# Minibinder design against a Mycosphaerellales TATA-box-binding protein

Target sequence: MSEPRQTTTAAPSEPSSLALPANPTTTSYPPFTGTGPTISNVVCGMNLNCLLDLKSIALHCRNASYNPKRFPAVVLRIRNPKATALVFARGKLQVLGCKSPSDAHLAGRKFARMIQKCGHHPRLTEFTVQNMVANADTRILIRLEGLHAKCVGFTEFEPELFPGLVFRMVEPRVTLLVFARGKVVFLGARRREELEEAVRKVWPLLLEFRMGEVGFVGGG

Starting binder: MELLNFFQDLLKQLEKEKASPREVSIALSLFNIAYKEYKKRKSKKFKKKFRRARKRLGRIVRKFFEE

Folding the sequences together gives this model.
């Protein structure tokens, strides 16, 4: 039931001189046999539709962080749902750290309520999912140097600087961080379907660079 | 540059306080935004600062993805 579908032929028998493999070899990618992708963080934008006095908000909110010389937003946090907000003077609200869009929207309403209590009149609109971060585990070891060499136009790999290979997938438009021990982080998706498509597209490529030995030994 | 400042300050905090998986995920979302800016920017100052941030993030994520 889980066999990948093939359109032309079954694999040839081992007497290699009797029959050659069919051309084409397969009509679809092999199914992903790892875990995930599992959404770990949703970044959402909203508009409060009012100008905000960030100094006042920082003074009224007990757990606020505000250092305008470093970053022009007040950072607010709530626990239920657990979320972080970046609050900008022109009324932009960015919510981080939720595991679903519905939780992020609820968090946005709670942040707007906190800002209202500071003497503002926010009207929350323009809810948009800007980014989903998801994690998968391929459960294989991956030769990142080889993958980079094959995909030079789509990848960056500087292991002295960052241990993951950066893969910029164009369709869907998603950035992947691929790690040698098989973990993959998906960045920039706006819909769950994009994560699923990105997994399907990258999986056969990762298999091509699978390390065949038991236990990866040695550094770098 | 202001986003890069925020990102760097977050990364420093995460190294000191033993980041949770959720906090690492937030840092990765900020990395993605800063990385897109890095690919566009001509500023040597921005690029140098981003490379430092990437190196710090690398130390943090090693604990989560290579252990």
């Amino acid at each position: 039931m889980s066999e990948p579908r093939q359109t032309t032929t079954a694999a040839p028998s081992e007497p290699s001189s009797l029959a050659l493999p069919a051309n084409p070899t397969t009509t679809s990618y092999p199914p992903f046999t790892g875990t995930g992708p599992t959404i770990s963080n949703v970044v959402c934008g909203m508009n409060l539709n009012c100008l905000l006095d960030l100094k006042s908000i920082a003074l009224h909110c007990r757990n606020a962080s505000y250092n305008p010389k470093r970053f022009p937003a007040v950072v607010l946090r709530i626990r239920n749902p657990k979320a972080t907000a970046l609050v900008f003077a022109r009324g932009k609200l960015q919510v981080l750290g939720c595991k679903s869009p519905s939780d992020a929207h609820l968090a946005g309403r709670k942040f707007a309520r906190m800002i209202q209590k500071c003497g503002h009149h926010p009207r929350l609109t323009e809810f948009t999912v800007q980014n989903m971060v998801a994690n998968a585990d391929t459960r294989i070891l991956i030769r990142l140097e080889g993958l980079h060499a094959k995909c030079v136009g789509f990848t960056e790999f500087e292991p002295e600087l960052f241990p993951g290979l950066v893969f910029r997938m164009v369709e869907p438009r998603v950035t992947l961080l691929v790690f040698a021990r098989g973990k993959v982080v998906f960045l920039g998706a706006r819909r769950r379907e994009e994560l699923e498509e990105a997994v399907r597209k990258v999986w056969p490529l990762l298999l091509e660079f699978r390390m065949g030995e038991v236990g990866f030994v040695g550094g770098g | 540059m202001e986003l890069l400042n925020f990102f760097q300050d977050l990364l420093k905090q995460l190294e000191k306080e033993k980041a949770s998986p959720r906090e690492v995920s937030i840092a990765l979302s900020l990395f993605n935004i800063a990385y897109k800016e890095y690919k566009k920017r001509k500023s040597k100052k921005f690029k140098k600062k981003f490379r430092r941030a990437r190196k710090r993030l690398g130390r943090i994520v090693r604990k989560f993805f290579e252990e």

All structures and binding effects here are model predictions, and experiments might show something different.

## The target's Phe162 loop and the charged contacts

Step 1 made Leu57Phe in helix 3 of the binder. The predicted verdict was an equivalent binder, so the starting design remained the parent, the best design so far and the base for the next substitution. Both side chains packed against target Phe162, and the ring found no new partner. Gains in packing at binder Leu28 and Phe31 came with losses at binder Asn5 and Val61.

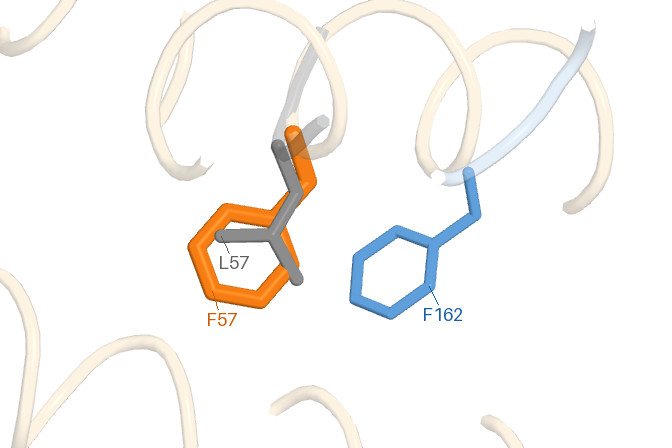
Leu57Phe beside target Phe162, with the old side chain in gray, the new one in orange and target residues in blue. The close-ups each come from a single predicted structure, whose polar contacts are dashed; some don't hold up in repeat predictions, and the text doesn't count them.

In step 2, the Asp9Asn + Arg22Gly + Lys39Glu variant was predicted to perform far worse than the parent and was dropped. It could not be placed reliably on the target. In the parent, binder Asp9 and Lys39 formed salt bridges with target Arg70 and Glu156, while binder Arg22 hydrogen-bonded to the backbone of target Gly97. Removing or reversing charges could undo both bridges, but the blame cannot be divided.

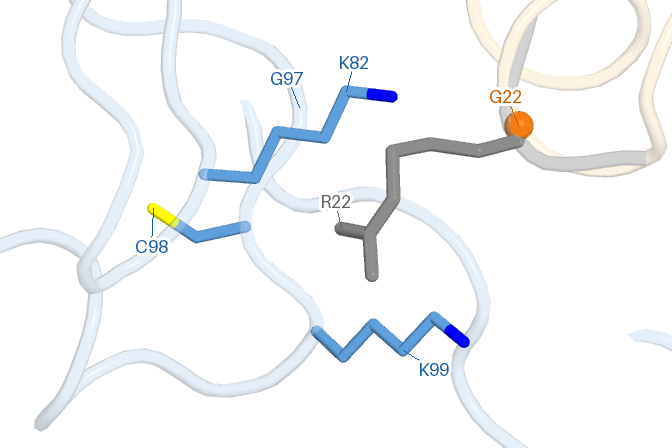
Arg22Gly with target Lys82, Gly97, Cys98 and Lys99.

## The target's strands and its Arg70 loop

Upon Asn32Met in step 3, the modelled complex formed much less readily, and the parent stood. The longer helix 2 side chain kept target Leu187 and also reached Asn131 and Gly188. However, binder Arg51 and Arg54 lost their salt bridges to target Glu158 and Glu156, and binder Lys36 came near the like-charged target Arg190. These changes may have outweighed the added packing.

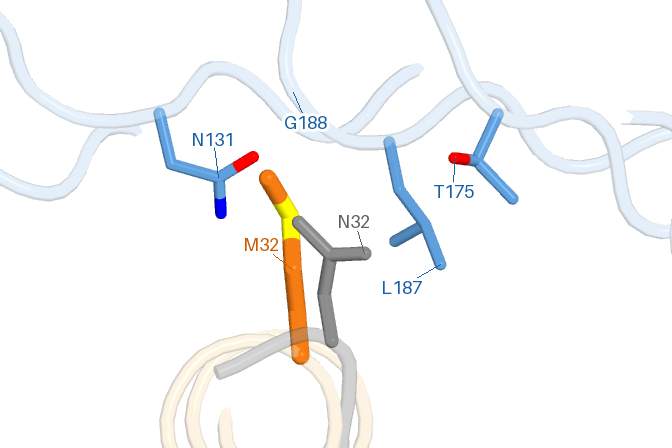
Asn32Met with target Asn131, Thr175, Leu187 and Gly188.

For Asn5Trp, step 4, predicted binding was much lower, and the substitution was discarded. Binder Asn5, in helix 1, had packed against target Arg70 and hydrogen-bonded with it. Tryptophan lay against target Phe71 instead, and binder Ser25 and Tyr35 lost some packing. A compact polar side chain probably suits this loop better than a bulky ring.

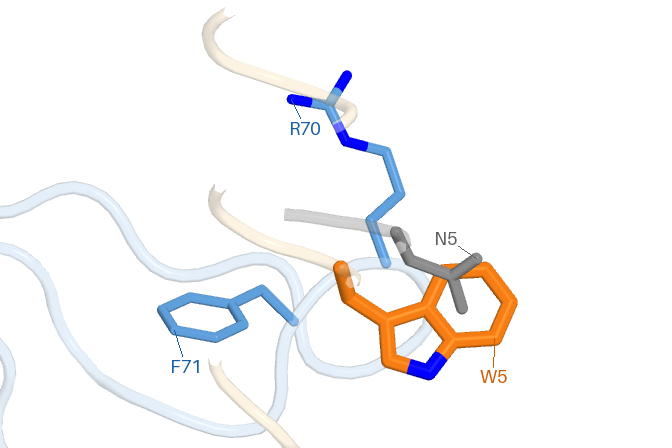
Asn5Trp beside target Arg70 and Phe71.

Step 5, Leu28Val, was judged a severely impaired binder in the prediction and was not kept. Binder Leu28 had reached from helix 2 to target Val185, and the variant had no dependable binding position. Valine is shorter and less favorable in a helix, and either property could have mattered.

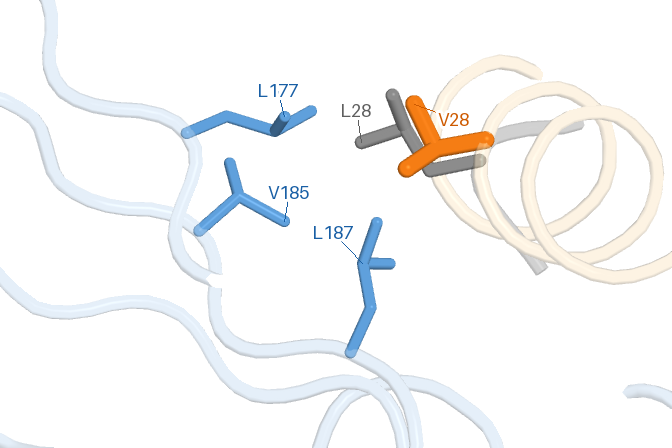
Leu28Val with target Leu177, Val185 and Leu187.

The Glu2Asp + Tyr35Trp + Arg62Gln variant of step 6 was predicted to fall far short of the parent and was set aside. Its placement was too uncertain to read contacts from. Binder Glu2 had rested on target Phe71 and Pro72, and binder Arg62 on target Pro163. Binder Tyr35 had hydrogen-bonded to target Glu156 while packing against it, Val166 and Arg168. Losing the tyrosine hydroxyl is one plausible cause, though it was not tested alone.

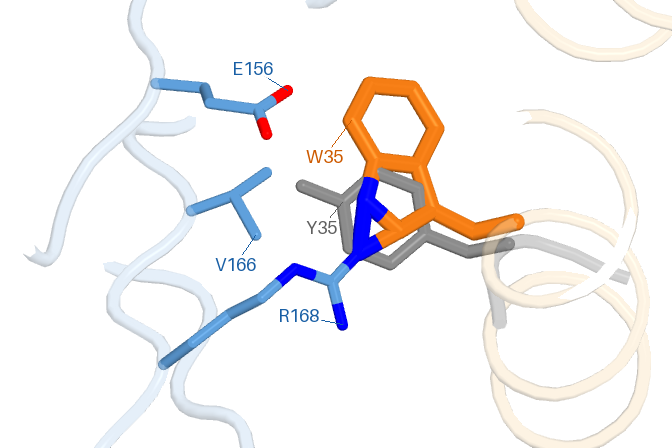
Tyr35Trp with target Glu156, Val166 and Arg168.

With Arg22Pro + Lys55Glu + Leu57Tyr in step 7, the complex was expected to form far less readily, leaving the parent unchanged. Again no reliable arrangement emerged. Proline cannot offer arginine's side-chain hydrogen bond to target Gly97, and the other substitutions put a negative charge and a hydroxyl where the parent touched the nonpolar target Leu161 and Phe162. Any of these might have contributed.

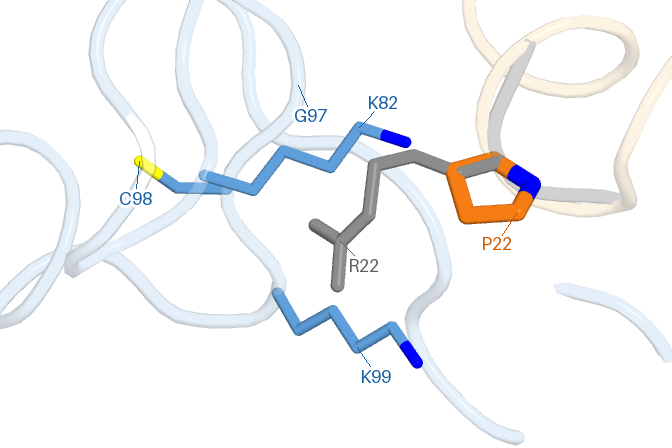
Arg22Pro with target Lys82, Gly97, Cys98 and Lys99.

For Asp9Ser in step 8, computed binding dropped steeply, and the variant was rejected. It could not be docked with confidence. Serine lacks the charge that paired binder Asp9 with target Arg70. This single substitution suggests that the salt bridge helps anchor helix 1, consistent with step 2, which also neutralized the position.

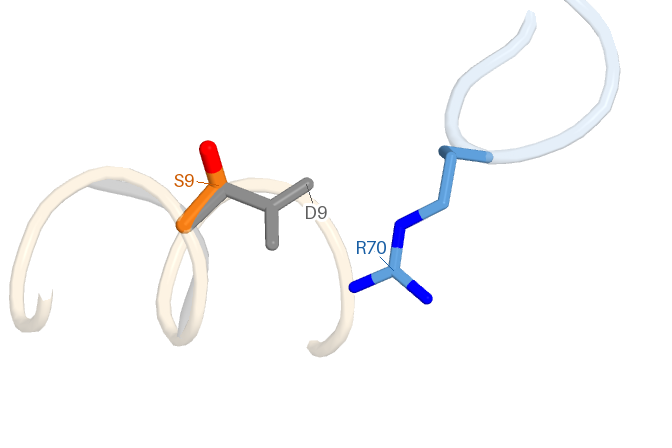
Asp9Ser near target Arg70, with the variant overlaid on the parent's pose.

Step 9, Phe65Thr, gave a greatly impaired binder by prediction and went no further. Binder Phe65, near the end of helix 3, had packed against target Phe179, Lys183 and Val185. Threonine only grazed target Phe179 and Arg181. The small polar side chain probably left this largely hydrophobic patch uncovered.

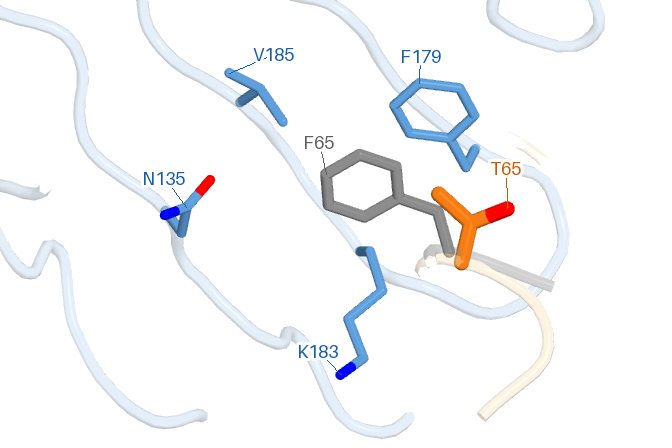
Phe65Thr with target Asn135, Phe179, Lys183 and Val185.

## The binder's helix 2 face

In step 10, the Ser25Ala variant was predicted to outperform the parent and replaced it. Binder Ser25 had hydrogen-bonded to target Ser40 and, through its backbone, to Asn41. Alanine kept only the packing against Ser40, while binder Phe31 gained contact with target Leu187 and binder Lys39 with target Arg168. Alanine favors helices and has no hydroxyl to strip of water, which may have been worth more than the hydrogen bonds.

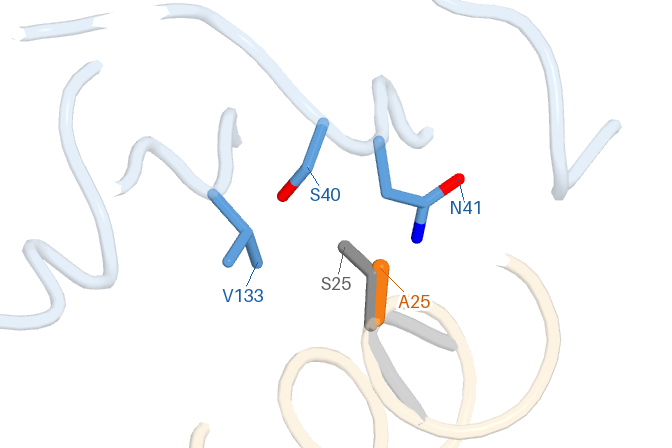
Ser25Ala with target Ser40, Asn41 and Val133.

Upon Leu3Met + Ala25Thr + Phe64Tyr in step 11, the modelled complex formed far less readily, so the Ser25Ala parent stayed. Binder Met3 still touched target Phe71, and binder Thr25 still touched target Ser40. Binder position 64 went from brushing target Lys183 to having no consistent partner. Such modest contact changes do not explain the large decline.

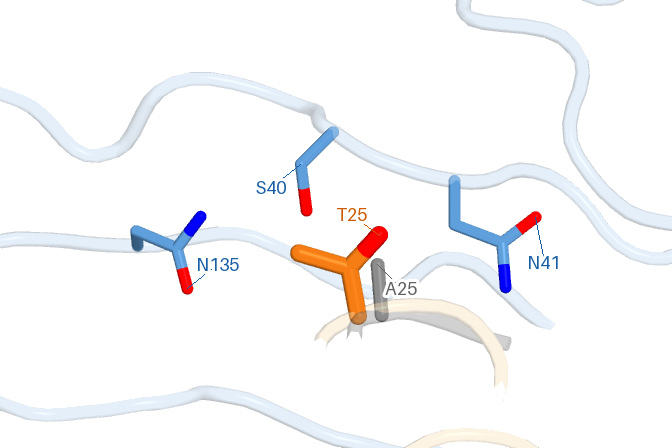
Ala25Thr with target Ser40, Asn41 and Asn135.

For Asn32Tyr, step 12, predicted binding was higher, and this variant became the parent. Where asparagine had packed only on target Leu187, tyrosine also covered Asn131, Thr175 and Gly188. Binder Tyr35 gained a hydrogen bond to target Arg168. Methionine had reached most of the same residues in step 3, on an earlier parent, so size alone seems insufficient. The flat ring may fit these strands better, and it came without the loss of salt bridges.

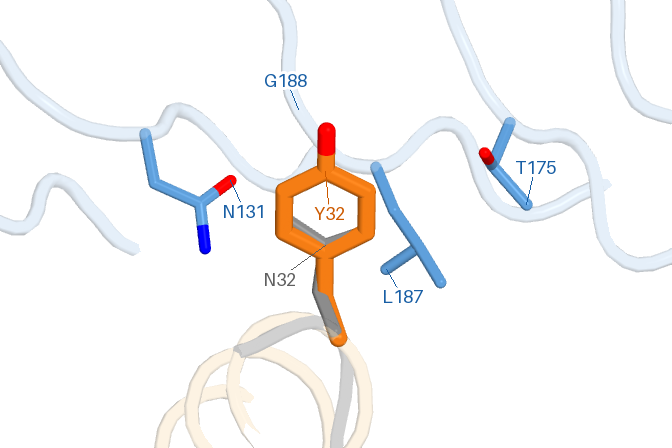
Asn32Tyr with target Asn131, Thr175, Leu187 and Gly188.

## The target's Glu156 to Pro163 loop and neighboring strands

Step 13 repeated Leu57Phe on the new parent. The predicted verdict was again an equivalent binder, and leucine was retained. Target Phe162 remained the sole partner, while binder Leu28 added contact with target Val133. Either hydrophobic side chain appeared adequate here.

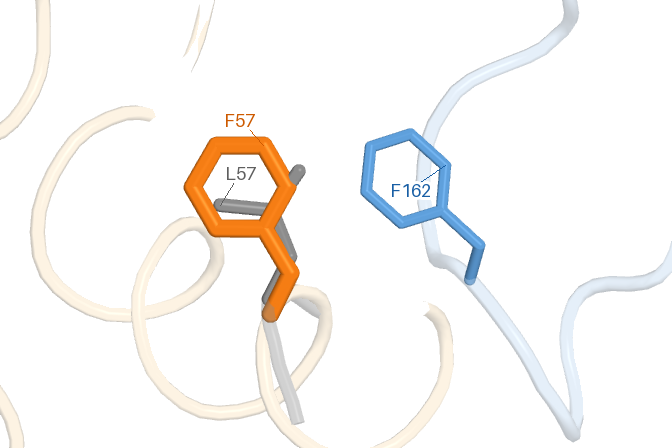
Leu57Phe beside target Phe162.

The Lys39Leu + Arg54Phe + Glu66Val variant of step 14 was predicted to perform better than the parent, and all three substitutions were carried forward. Binder Leu39 packed against target Arg168, where lysine had brought a like charge close. Binder Phe54 kept arginine's packing on target Leu161 and Phe162. Binder Val66 settled against target Pro163 and Phe179, which glutamate had only skimmed. Nonpolar packing and reduced repulsion apparently made up for the lost salt bridges from positions 39 and 54 to target Glu156, although no one substitution can be credited.

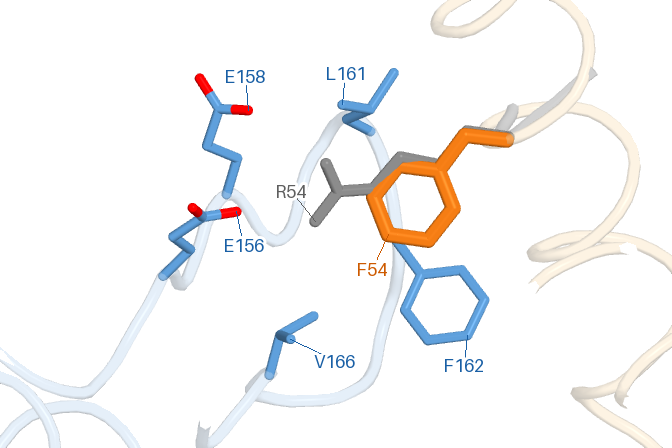
Arg54Phe with target Glu156, Glu158, Leu161, Phe162 and Val166.

With Ile26Asn + Leu28Asp + Phe54Leu in step 15, the complex was predicted to form much less readily, and the parent was kept. Binder Asn26 traded packing on target Gly97 for contact with Leu96 and a hydrogen bond to Asn41. Binder Leu54 kept phenylalanine's partners. Binder Asp28 made only glancing contact with target Val133, Val185 and Leu187. A charge facing this hydrophobic surface is a likely cause, in keeping with the sensitivity of position 28 in step 5, but it was not isolated.

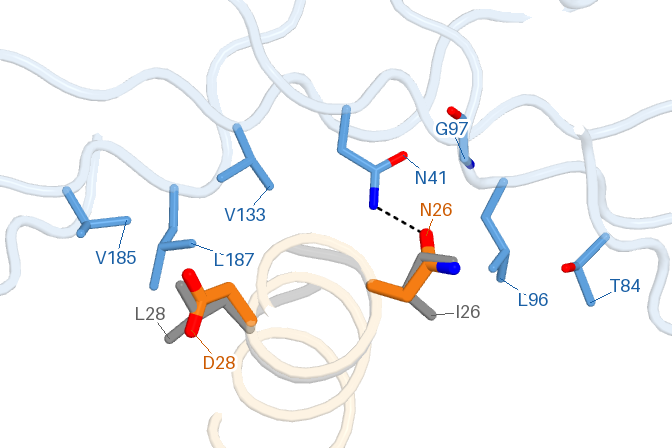
Ile26Asn + Leu28Asp with target Asn41, Thr84, Leu96, Gly97, Val133, Val185 and Leu187.

## The resulting complex

The best design came from step 14 and carried Ser25Ala + Asn32Tyr + Lys39Leu + Arg54Phe + Glu66Val. It was predicted to bind far better than the starting design, with a confidently modelled interface.

Final binder: MELLNFFQDLLKQLEKEKASPREVAIALSLFYIAYKEYLKRKSKKFKKKFRRAFKRLGRIVRKFFVE

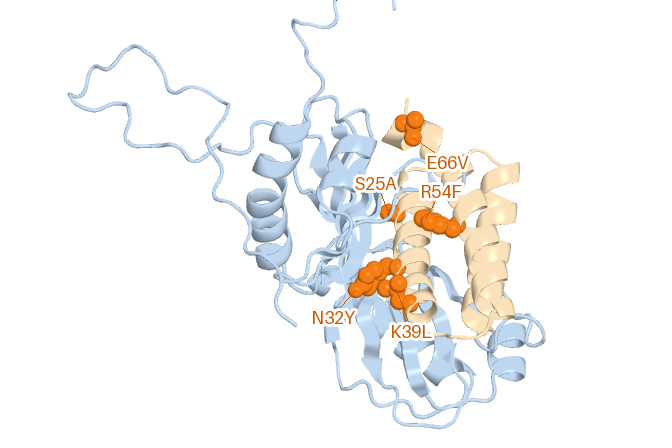
The whole final complex, with the target in pale blue, the binder in pale orange and side chains that differ from the start as orange spheres.

## What this target wants from a binder

On helix 1, the predictions favor binder Asp9 and Asn5 as polar partners for target Arg70. Binder Leu3 and Phe6 sat against target Phe71 alongside them.

On helix 2, they favor alanine at binder position 25, leucine at 28 against target Val185, and tyrosine at 32 over target Leu187 and its neighbors. Binder Arg22 and Tyr35 supplied hydrogen bonds and are prudent to keep, though neither was changed alone.

On helix 3, they favor phenylalanine at binder position 65 against target Phe179 and Val185, with either leucine or phenylalanine at 57 against target Phe162. Nonpolar side chains at binder positions 39, 54 and 66 were favored as a set.

The predictions argue against neutralizing binder Asp9, shrinking Leu28 or Phe65, and placing tryptophan at 5 or methionine at 32. A charge at 28 is also suspect. Polar contacts differed in value: the design appeared to depend on its salt bridge to target Arg70, yet improved in steps that gave up hydrogen bonds to target Ser40 and Asn41 and salt bridges to target Glu156.